The target was phosphopantothenate--cysteine ligase 2 from rice (Oryza sativa subsp. japonica), an enzyme of coenzyme A synthesis.

Target sequence: MAADPTTGGGEAESFFRAAPPLRDQDRVAGDLADFVARHSGSGGGGRLAGVVCVTSGGTTVPLEQRCVRYIDNFSSGQRGAASTEYFLKAGYAVIFIYRRGSKQPYCRFLPEDSFLDLFELGEESDIQVPESHAAVVKTAIRNYRKAIDEGLLLKLPFTTIFEYLQLLQMVGTAMNCLGRQGMFYLAAAVSDFYVPWESMAKHKIESASGPLNMQLNQVPKMLFILRKQWAPSAFCVSFKLETDPDILLQKAEAALRKYGMNVVVANELANYKDVVVMVTSNGRTTVRRPSKEDDVEEQLIDLLVEMHSEHIMQLNQDVHKLT

The site considered here was a largely helical surface formed by two distant stretches of the chain. The binder was a 119-residue nanobody with three binding loops, CDR1 to CDR3.

Starting sequence: EVQLVESGGGVVQPGGSLRLSCAASGFTFSTYALYWYRQAAGIERELIASIYRGGDTNYVDSVKGRFTISRDNSENTMYLQMNSLRAEDTGLYYCATPYWLSGEYEDYWGQGTLVTVSS

In silico complex, binder last:
């Protein structure tokens, strides 16, 4: 029963070495460094409650280097977008790692398929918002602009599993200096398997002679690496979604222990908007929204903020380990 | 350092009662949730009761209505009141708390106190 944990360090190094380069890596690194520096020194005299990395949406696995076809781990991004709004309300700065095209903070209620309905042409071709949408649009613009202009929200887009994990490594490494004030809220639906980049070129060569065959490698255990190497002091929250309620909580408890998470949020697919269960090594807390007009994320984030505050205060009790 | 010391175990007849105590030291007691586990011979430890920072409790079905978990933050002590004891309740009872130390997440355990329910 007592076994050495498998580190996966060699697999992670191989994954990143073989991955295609992250587009705009230098600009992303600069933006991230500036964001973390701004929030590590308590800017402007106010107290910042913490810094959280929220991941949202689902990753794709490209099947070709010129990616026309891919495997998609679909997620709308609703959980991550809503949670980001509540973290910002609670006084957090947020790094939002999101799937391109997924739900965005402050935009969850706007008509996606009918975007032009938000606008009409007035006299002299002025663009304006009809009265039927004016209040919703004004609120969305005000909240979004405040978050961006005050430097409280940094948005980092991904599409592929390669981009996702490269961004997570960069953010995890950058947030290490925040210690216990950092939180990871890992709500993205992340692929378990991928096609190595070099293998895709090999597959193209062989397709002219018959059926296309591809081998999928397991994605390295990045939650373990995040917890052990990149940001070991951070408060980490992950998610578990199951269709079978009889095994959901057992799997959430197992994930908690396996990866050393502070909280695993357990969801049943049938009712994930209405109720979640927060699982910690000391028990379970059920969170229910009061009505269908409310977000379950509001109380969830309130409770996580309280737990994170307790995590931060544990710093003084670490003194005997610092010699 | 974190220490948890269980006491109050003993031999009791079916239908009887016992009160277990868990004395804690080395951490800020009031900020953490606490829980009781039991372990019957040859079986893995089973979580049976939890008490959270805010006072909310949770129980497994087999002990609901018979066991009551409580805490006294002024004395850094958690309790388990066990009523209507059955032979199936025989085992070692452990208190535990999750604790973050130097970036590592660990459950801290006591050594256990033995409860034997026999006629």
């Amino acid at each position: 029963m007592a076994a050495d944990p498998t580190t996966g360090g060699g697999e992670a190094e191989s994954f990143f070495r073989a991955a295609p380069p992250l587009r705009d890596q230098d600009r992303v690194a600069g933006d991230l460094a500036d964001f973390v520096a701004r929030h590590s020194g308590s800017g402007g005299g106010g107290r910042l409650a913490g810094v959280v990395c929220v991941t949202s949406g689902g990753t794709t696995v490209p099947l070709e280097q010129r990616c026309v076809r891919y495997i998609d781990n679909f997620s709308s991004g609703q959980r991550g977008a809503a949670s980001t709004e509540y973290f910002l309300k609670a006084g957090y700065a947020v790094i939002f790692i999101y799937r391109r095209g997924s739900k965005q903070p402050y935009c969850r209620f706007l008509p996606e398929d009918s975007f032009l309905d938000l606008f009409e042409l007035g006299e002299e071709s002025d663009i304006q918002v009809p009265e039927s949408h004016a209040a919703v649009v004004k609120t969305a613009i005000r909240n979004y602009r405040k978050a961006i202009d005050e430097g409280l929200l940094l948005k980092l887009p991904f599409t592929t599993i390669f981009e996702y994990l490269q961004l997570l490594q960069m953010v995890g490494t950058a947030m290490n200096c925040l210690g216990r004030q950092g939180m990871f809220y890992l709500a993205a639906a992340v692929s378990d398997f991928y096609v190595p980049w070099e293998s895709m070129a090999k597959h193209k060569i062989e397709s002219a002679s018959g059926p296309l065959n591809m081998q999928l490698n397991q994605v390295p255990k990045m939650l373990f690496i995040l917890r052990k190497q990149w940001a070991p002091s951070a408060f980490c929250v992950s998610f578990k979604l199951e269709t079978d309620p009889d095994i959901l909580l057992q799997k959430a408890e197992a994930a908690l222990r396996k990866y050393g998470m502070n909280v695993v949020v357990a969801n049943e697919l049938a009712n994930y908007k209405d109720v979640v269960v927060m699982v910690t090594s000391n028990g379970r807390t059920t969170v229910r929204r009061p009505s269908k007009e409310d977000d379950v994320e509001e109380q969830l984030i309130d409770l996580l903020v309280e737990m994170h505050s307790e995590h931060i205060m544990q710093l003084n009790q670490d003194v005997h380990k610092l010699t | 350092e974190v220490q948890l010391v269980e006491s109050g175990g003993g031999v009791v007849q079916p239908g009887g009662s016992l009160r277990l105590s868990c004395a804690a030291s080395g951490f800020t007691f009031s900020t953490y949730a606490l829980y009781w586990y039991r372990q019957a011979a040859g079986i893995e430890r089973e979580l049976i009761a939890s008490i959270y920072r805010g006072g909310d409790t949770n129980y497994v079905d087999s002990v609901k209505g018979r066991f009551t978990i409580s805490r006294d933050n002024s004395e850094n002590t958690m309790y388990l009141q066990m009523n209507s004891l059955r032979a199936e309740d025989t085992g070692l009872y452990y208190c535990a708390t999750p604790y973050w130390l130097s970036g590592e997440y660990e459950d801290y355990w006591g050594q256990g106190t033995l409860v034997t329910v026999s006629s």

Numbering ran sequentially along each chain, with no antibody scheme. The site drew on target residues between Q25 and S40 and between Q169 and A174, and every swap was made in the binder. All structures and binding changes described here were computational predictions, not laboratory observations. Each round was compared with the best design so far, called the working design.

Round 1 made Y52W and D56S in CDR2 and E104K in CDR3. The starting nanobody had no reliable pose, so the old residues had no assignable contacts. Together, the swaps did not alter predicted binding. The binder remained unplaced, and the starting design stayed.

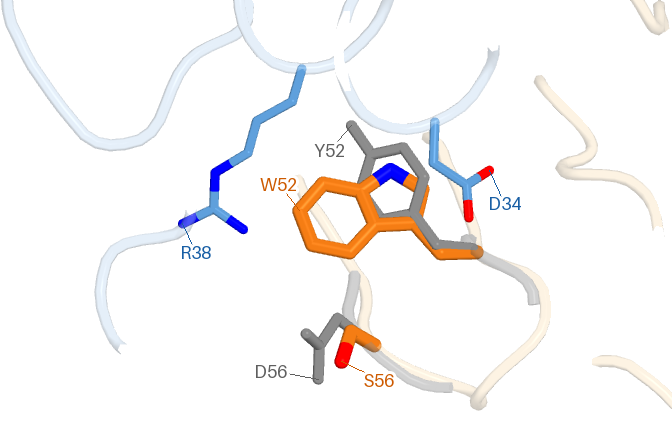
Y52W and D56S near target D34 and R38, with the old binder overlaid on the new pose, old side chains gray, new ones orange and target residues blue. In every panel, a dashed line is a polar contact in that particular model; a bond that most other predictions lack is treated as absent in the text.

Round 2 tried E104K alone, reversing one charge in CDR3. In short, binding was predicted not to change. The reversal by itself did not settle a pose and was dropped.

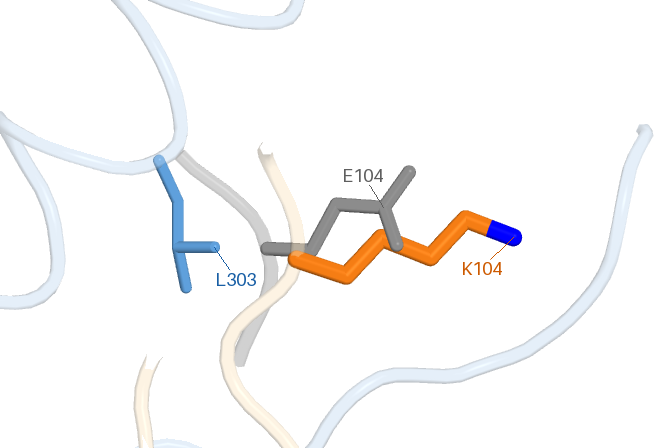
E104K near target L303, with the old binder overlaid on the new pose.

Round 3 combined D56S, E104K and the CDR3 swap E106T, removing three acidic side chains. Engineered into the working design, they left predicted binding just as poor. Shedding negative charge was apparently not enough to place the binder.

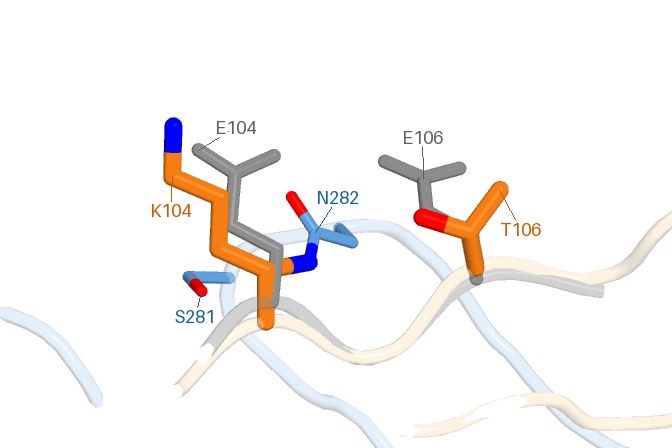
E104K and E106T near target S281 and N282, with the old binder overlaid.

Round 4 joined D56S and E104K with Y105W, enlarging a CDR3 ring in the still unplaced binder. The predicted call was improved binding, and this became the working design. A credible pose appeared, with W105 lying against target A29, L32, A33, M170, T173 and A174 and hydrogen-bonding to T173 and the M170 backbone. Binder S56 hydrogen-bonded to target R38, while K104 found no lasting partner. The broad indole plausibly anchored the loop on this mostly nonpolar patch, though Y105W was never tested alone.

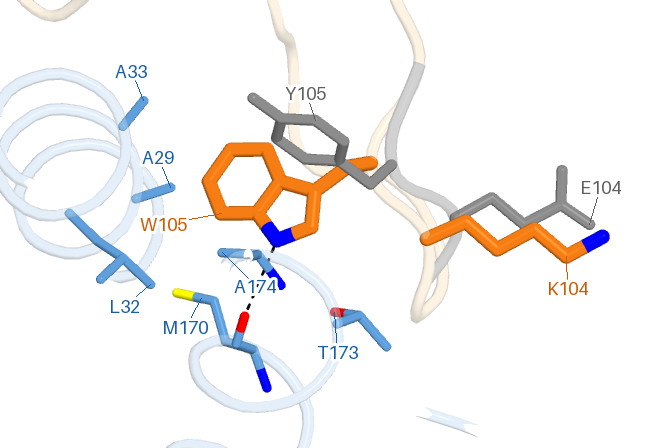
Y105W and E104K with target A29, L32, A33, M170, T173 and A174, with the old binder overlaid.

Round 5 made S56E, W105Y and the CDR3 swap D107Y. S56 had bonded to target R38, W105 had covered the nonpolar patch, and D107 had no steady partner. The computed change in binding was a decrease. The pose became uncertain, perhaps because the indole's contacts were lost.

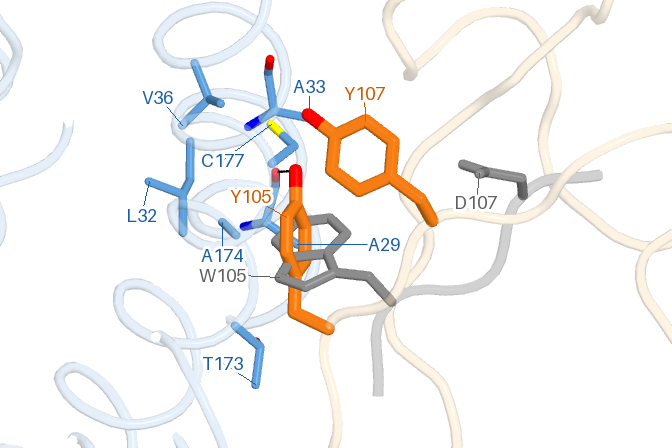
W105Y and D107Y near target A29, L32, A33, T173 and A174.

Round 6 repeated W105Y and D107Y while leaving S56, the partner of target R38, in place. Swapped into the working design, the pair impaired predicted binding. Again no dependable pose emerged, so the two CDR3 swaps sufficed for the loss without S56E.

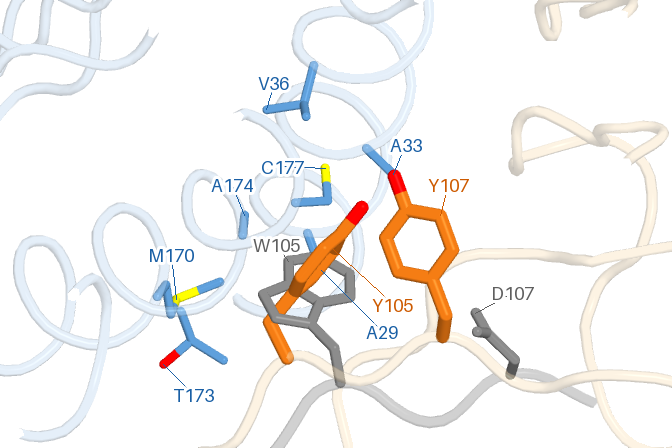
W105Y and D107Y near target A29, A33, M170, T173 and A174.

Round 7 made R53Y in CDR2, where arginine had formed a salt bridge with target D31 and a backbone hydrogen bond to target D34. The short version of the prediction was worse binding. The binder lost its defined placement, probably because neutral tyrosine could not replace the charge pair.

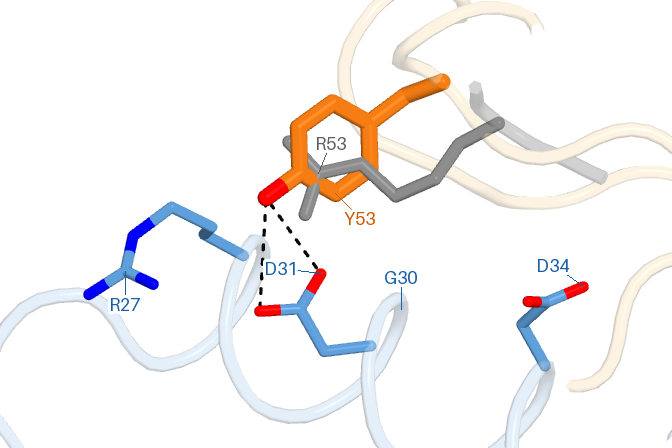
R53Y beside target R27, G30, D31 and D34.

Round 8 combined T31I in CDR1 with S56D and W105Y. T31 had grazed target D26 and G30, S56 had bonded to target R38, and W105 had lain on the nonpolar patch. Built into the working design, the swaps loosened modelled binding. No trustworthy pose remained. Undoing both contact-making swaps from round 4 was a likely cause, although the effect of T31I could not be separated.

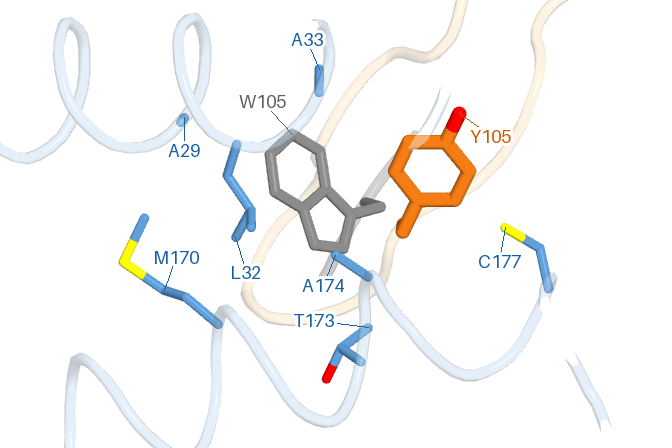
W105Y among target A29, L32, A33, M170, T173 and A174.

Round 9 paired A33V in CDR1 with W105Y. The binder's alanine had only brushed target D34, while W105 had spanned the nonpolar patch. The predicted call was greatly improved binding, and both swaps were carried forward. V33 packed against target D34 and A37. Y105 rested on target A29, L32, A33, M170 and A174 and hydrogen-bonded to the A29 backbone. Elsewhere, binder T28 gained hydrogen bonds to target D26, and binder T31 settled against target G30. Earlier Y105 designs, all with alanine at binder position 33, had lacked a firm pose, so valine may have seated CDR1 in a way that let tyrosine fit.

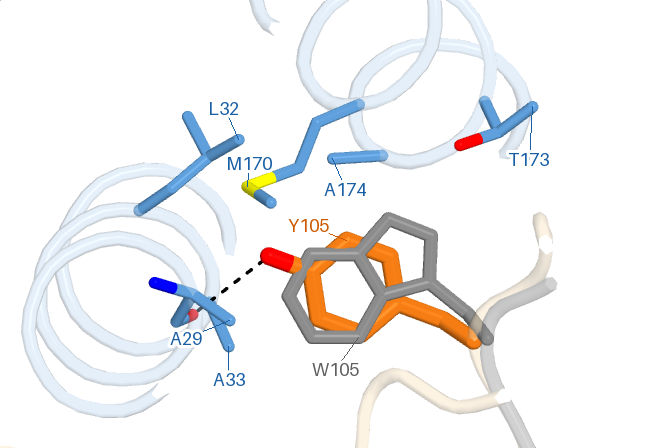
W105Y with target A29, L32, A33, M170, T173 and A174.

Round 10 made V33G, removing the side chain that had touched target D34 and A37. The computed change was a large decrease in binding. G33 made a backbone hydrogen bond to target D34, and binder Y35 and R53 picked up contacts, but the T28 bonds and T31 packing gained in round 9 vanished. Valine's bulk therefore seemed to position the rest of CDR1.

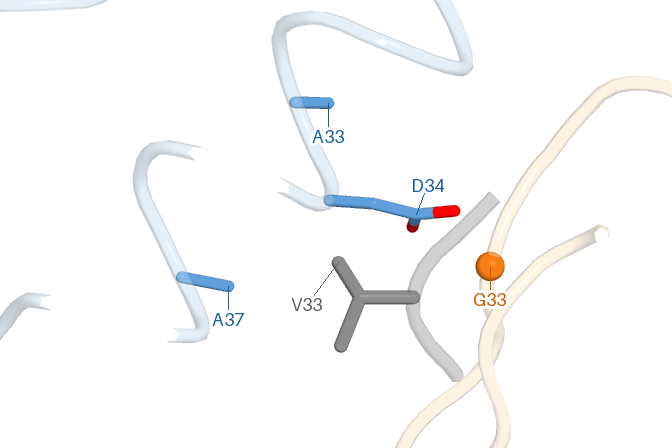
V33G beside target A33, D34 and A37.

Round 11 made V33A, S56Y and E106T. V33 had packed against target D34 and A37, S56 had bonded to target R38, and E106 had no lasting contact. Swapped in together, they severely impaired predicted binding. The pose was no longer reliable, consistent with a need for valine, although the other swaps may have contributed.

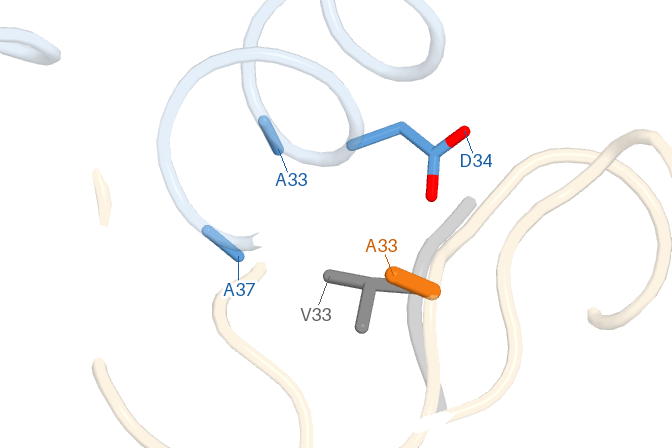
V33A beside target A33, D34 and A37.

Round 12 combined V33A with S56E, altering the same contacts with target D34, A37 and R38. In short, much worse binding was expected. Glutamate might in principle have paired with R38, but no settled pose supported that idea. The smaller side chain at binder position 33 was again a suspect.

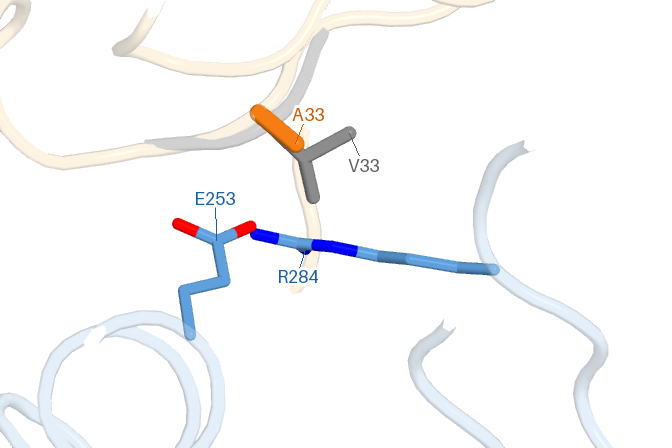
V33A near target E253 and R284, with the old binder overlaid.

Round 13 made S30D and T31R in CDR1, G54E in CDR2 and L101T in CDR3. T31 had lain against target R27, G30 and D31, G54 had skimmed target R38, and the other two had no steady partners. Engineered into the working design, the swaps slightly tightened predicted binding and were kept. Only R31 made steady contact, packing against target R27 and G30 and forming a salt bridge with target D31. Repulsion from nearby R27 may have offset part of that benefit.

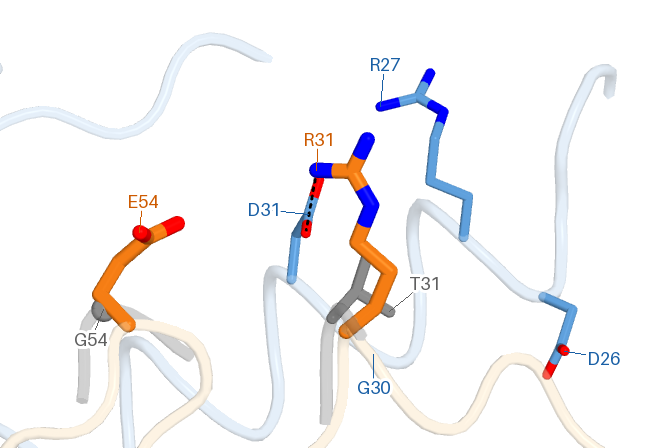
T31R and G54E with target D26, R27, G30 and D31.

Round 14 combined R31E with G103E and K104L in CDR3. R31 had paired with target D31, G103 had lightly touched target Q169 and T173, and K104 had no stable contact. The predicted call was greatly weakened binding. The binder could no longer be placed with confidence. An acid facing target D31 was a plausible cause, though it was not tested separately.

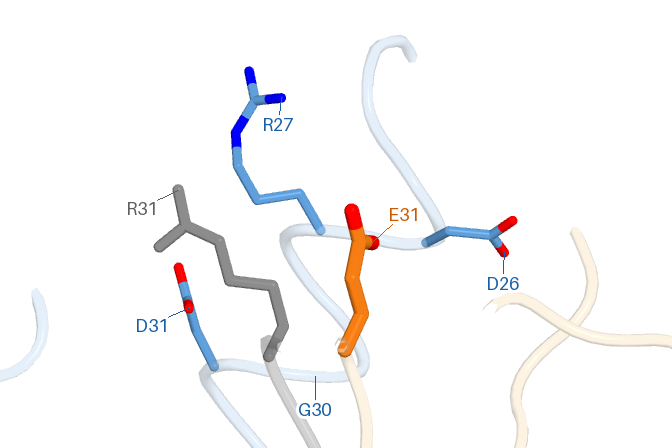
R31E beside target D26, R27, G30 and D31.

Round 15 made P98L in CDR3, where proline had rested on target A33. The modelled change was a large decrease in binding. Leucine scarcely reached that alanine. Binder Y32 and G103 gained contacts, but T28 lost its bonds to target D26, and R31 came away from target G30. Proline's rigid ring probably maintained a CDR3 shape that also kept CDR1 seated.

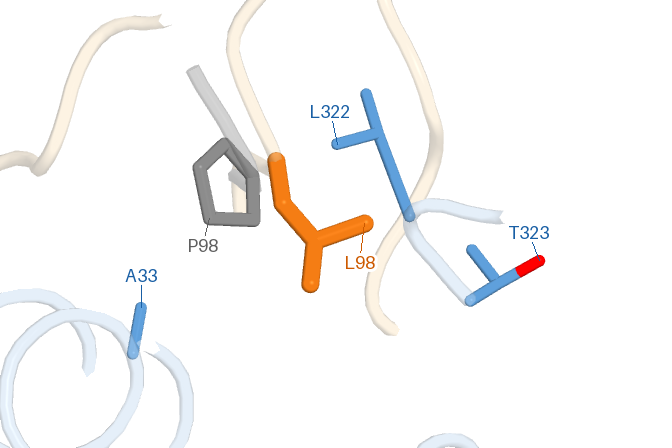
P98L near target A33, L322 and T323.

Round 16 made G55K and N58K in CDR2 and S102G and G103Y in CDR3. Among the old residues, only G103 had even a light hold, on target Q169 and T173. Swapped into the working design, the set boosted predicted binding and was retained. K58 hydrogen-bonded to the backbone of target S40, while K55 had no regular partner. G102 grazed target Q169, and Y103 grazed both Q169 and T173. Lysine's longer reach at position 58 may have helped, but no variant isolated it.

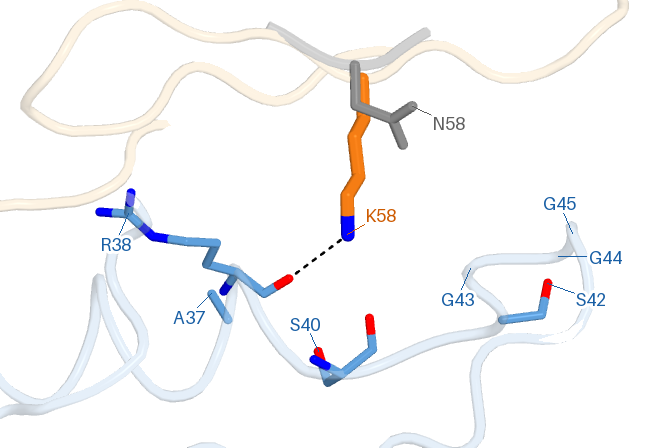
N58K near target A37, R38, S40 and the adjoining loop.

Round 17 paired Y32S in CDR1 with W100H in CDR3. Y32 had hydrogen-bonded to target D26 and packed against D26, A29 and G30, while W100 had covered target Q25, A29, Q169 and M170. In short, far worse binding was predicted. No convincing pose survived, suggesting that at least one of these large aromatic side chains was needed.

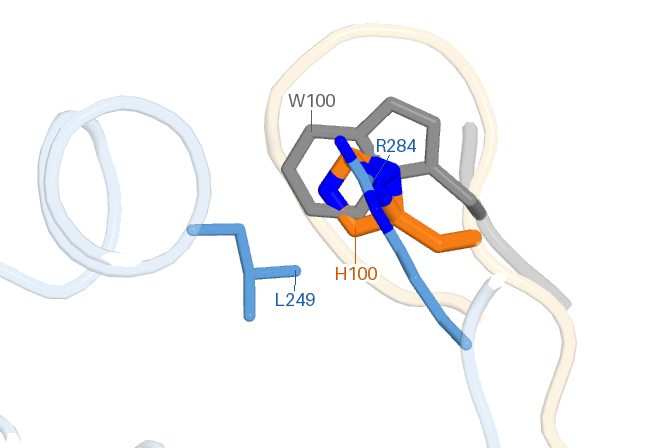
W100H near target L249 and R284, with the old binder overlaid.

The best design overall came from round 16, with a confident pose and far better predicted binding than the start. It carried S30D, T31R, A33V, G54E, G55K, D56S, N58K, L101T, S102G, G103Y and E104K.

Final sequence: EVQLVESGGGVVQPGGSLRLSCAASGFTFDRYVLYWYRQAAGIERELIASIYREKSTKYVDSVKGRFTISRDNSENTMYLQMNSLRAEDTGLYYCATPYWTGYKYEDYWGQGTLVTVSS

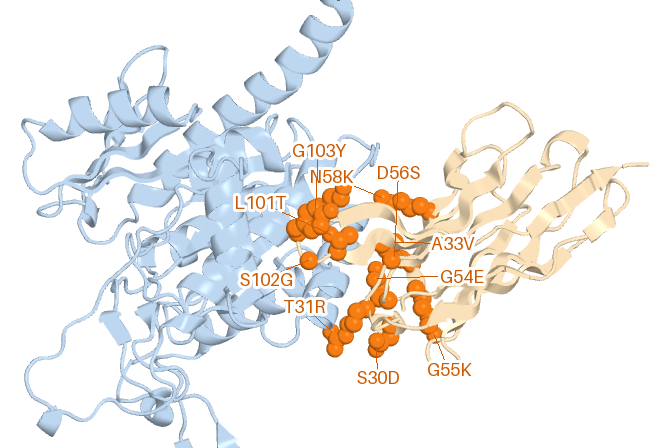
The final complex, with the target pale blue, the binder pale orange and side chains differing from the start shown as orange spheres.

The predictions favored a binder that covered the target's nonpolar patch with aromatic rings and met the surrounding charges with complementary groups. Binder W100 and Y105 covered the area around target A29 and M170, although tyrosine at 105 first succeeded only alongside V33. Binder T28 and Y32 offered hydrogen bonds to target D26, and R31 and R53 offered positive charge to target D31. At the other end, binder Y52 packed against target D34, A37 and R38, and K58 reached target S40. In the final model, binder E54 also formed a salt bridge with target R38, despite lying near the like charge of target D34.

Single swaps gave the clearest support for a compact, branched side chain at binder position 33, arginine at 53 and proline at 98. Combined swaps argued less directly against acids at binder positions 31 and 56, and against shrinking Y32 and W100 together. The predictions also disfavored changes that pulled CDR1 away from target D26 and G30, even when new contacts formed elsewhere.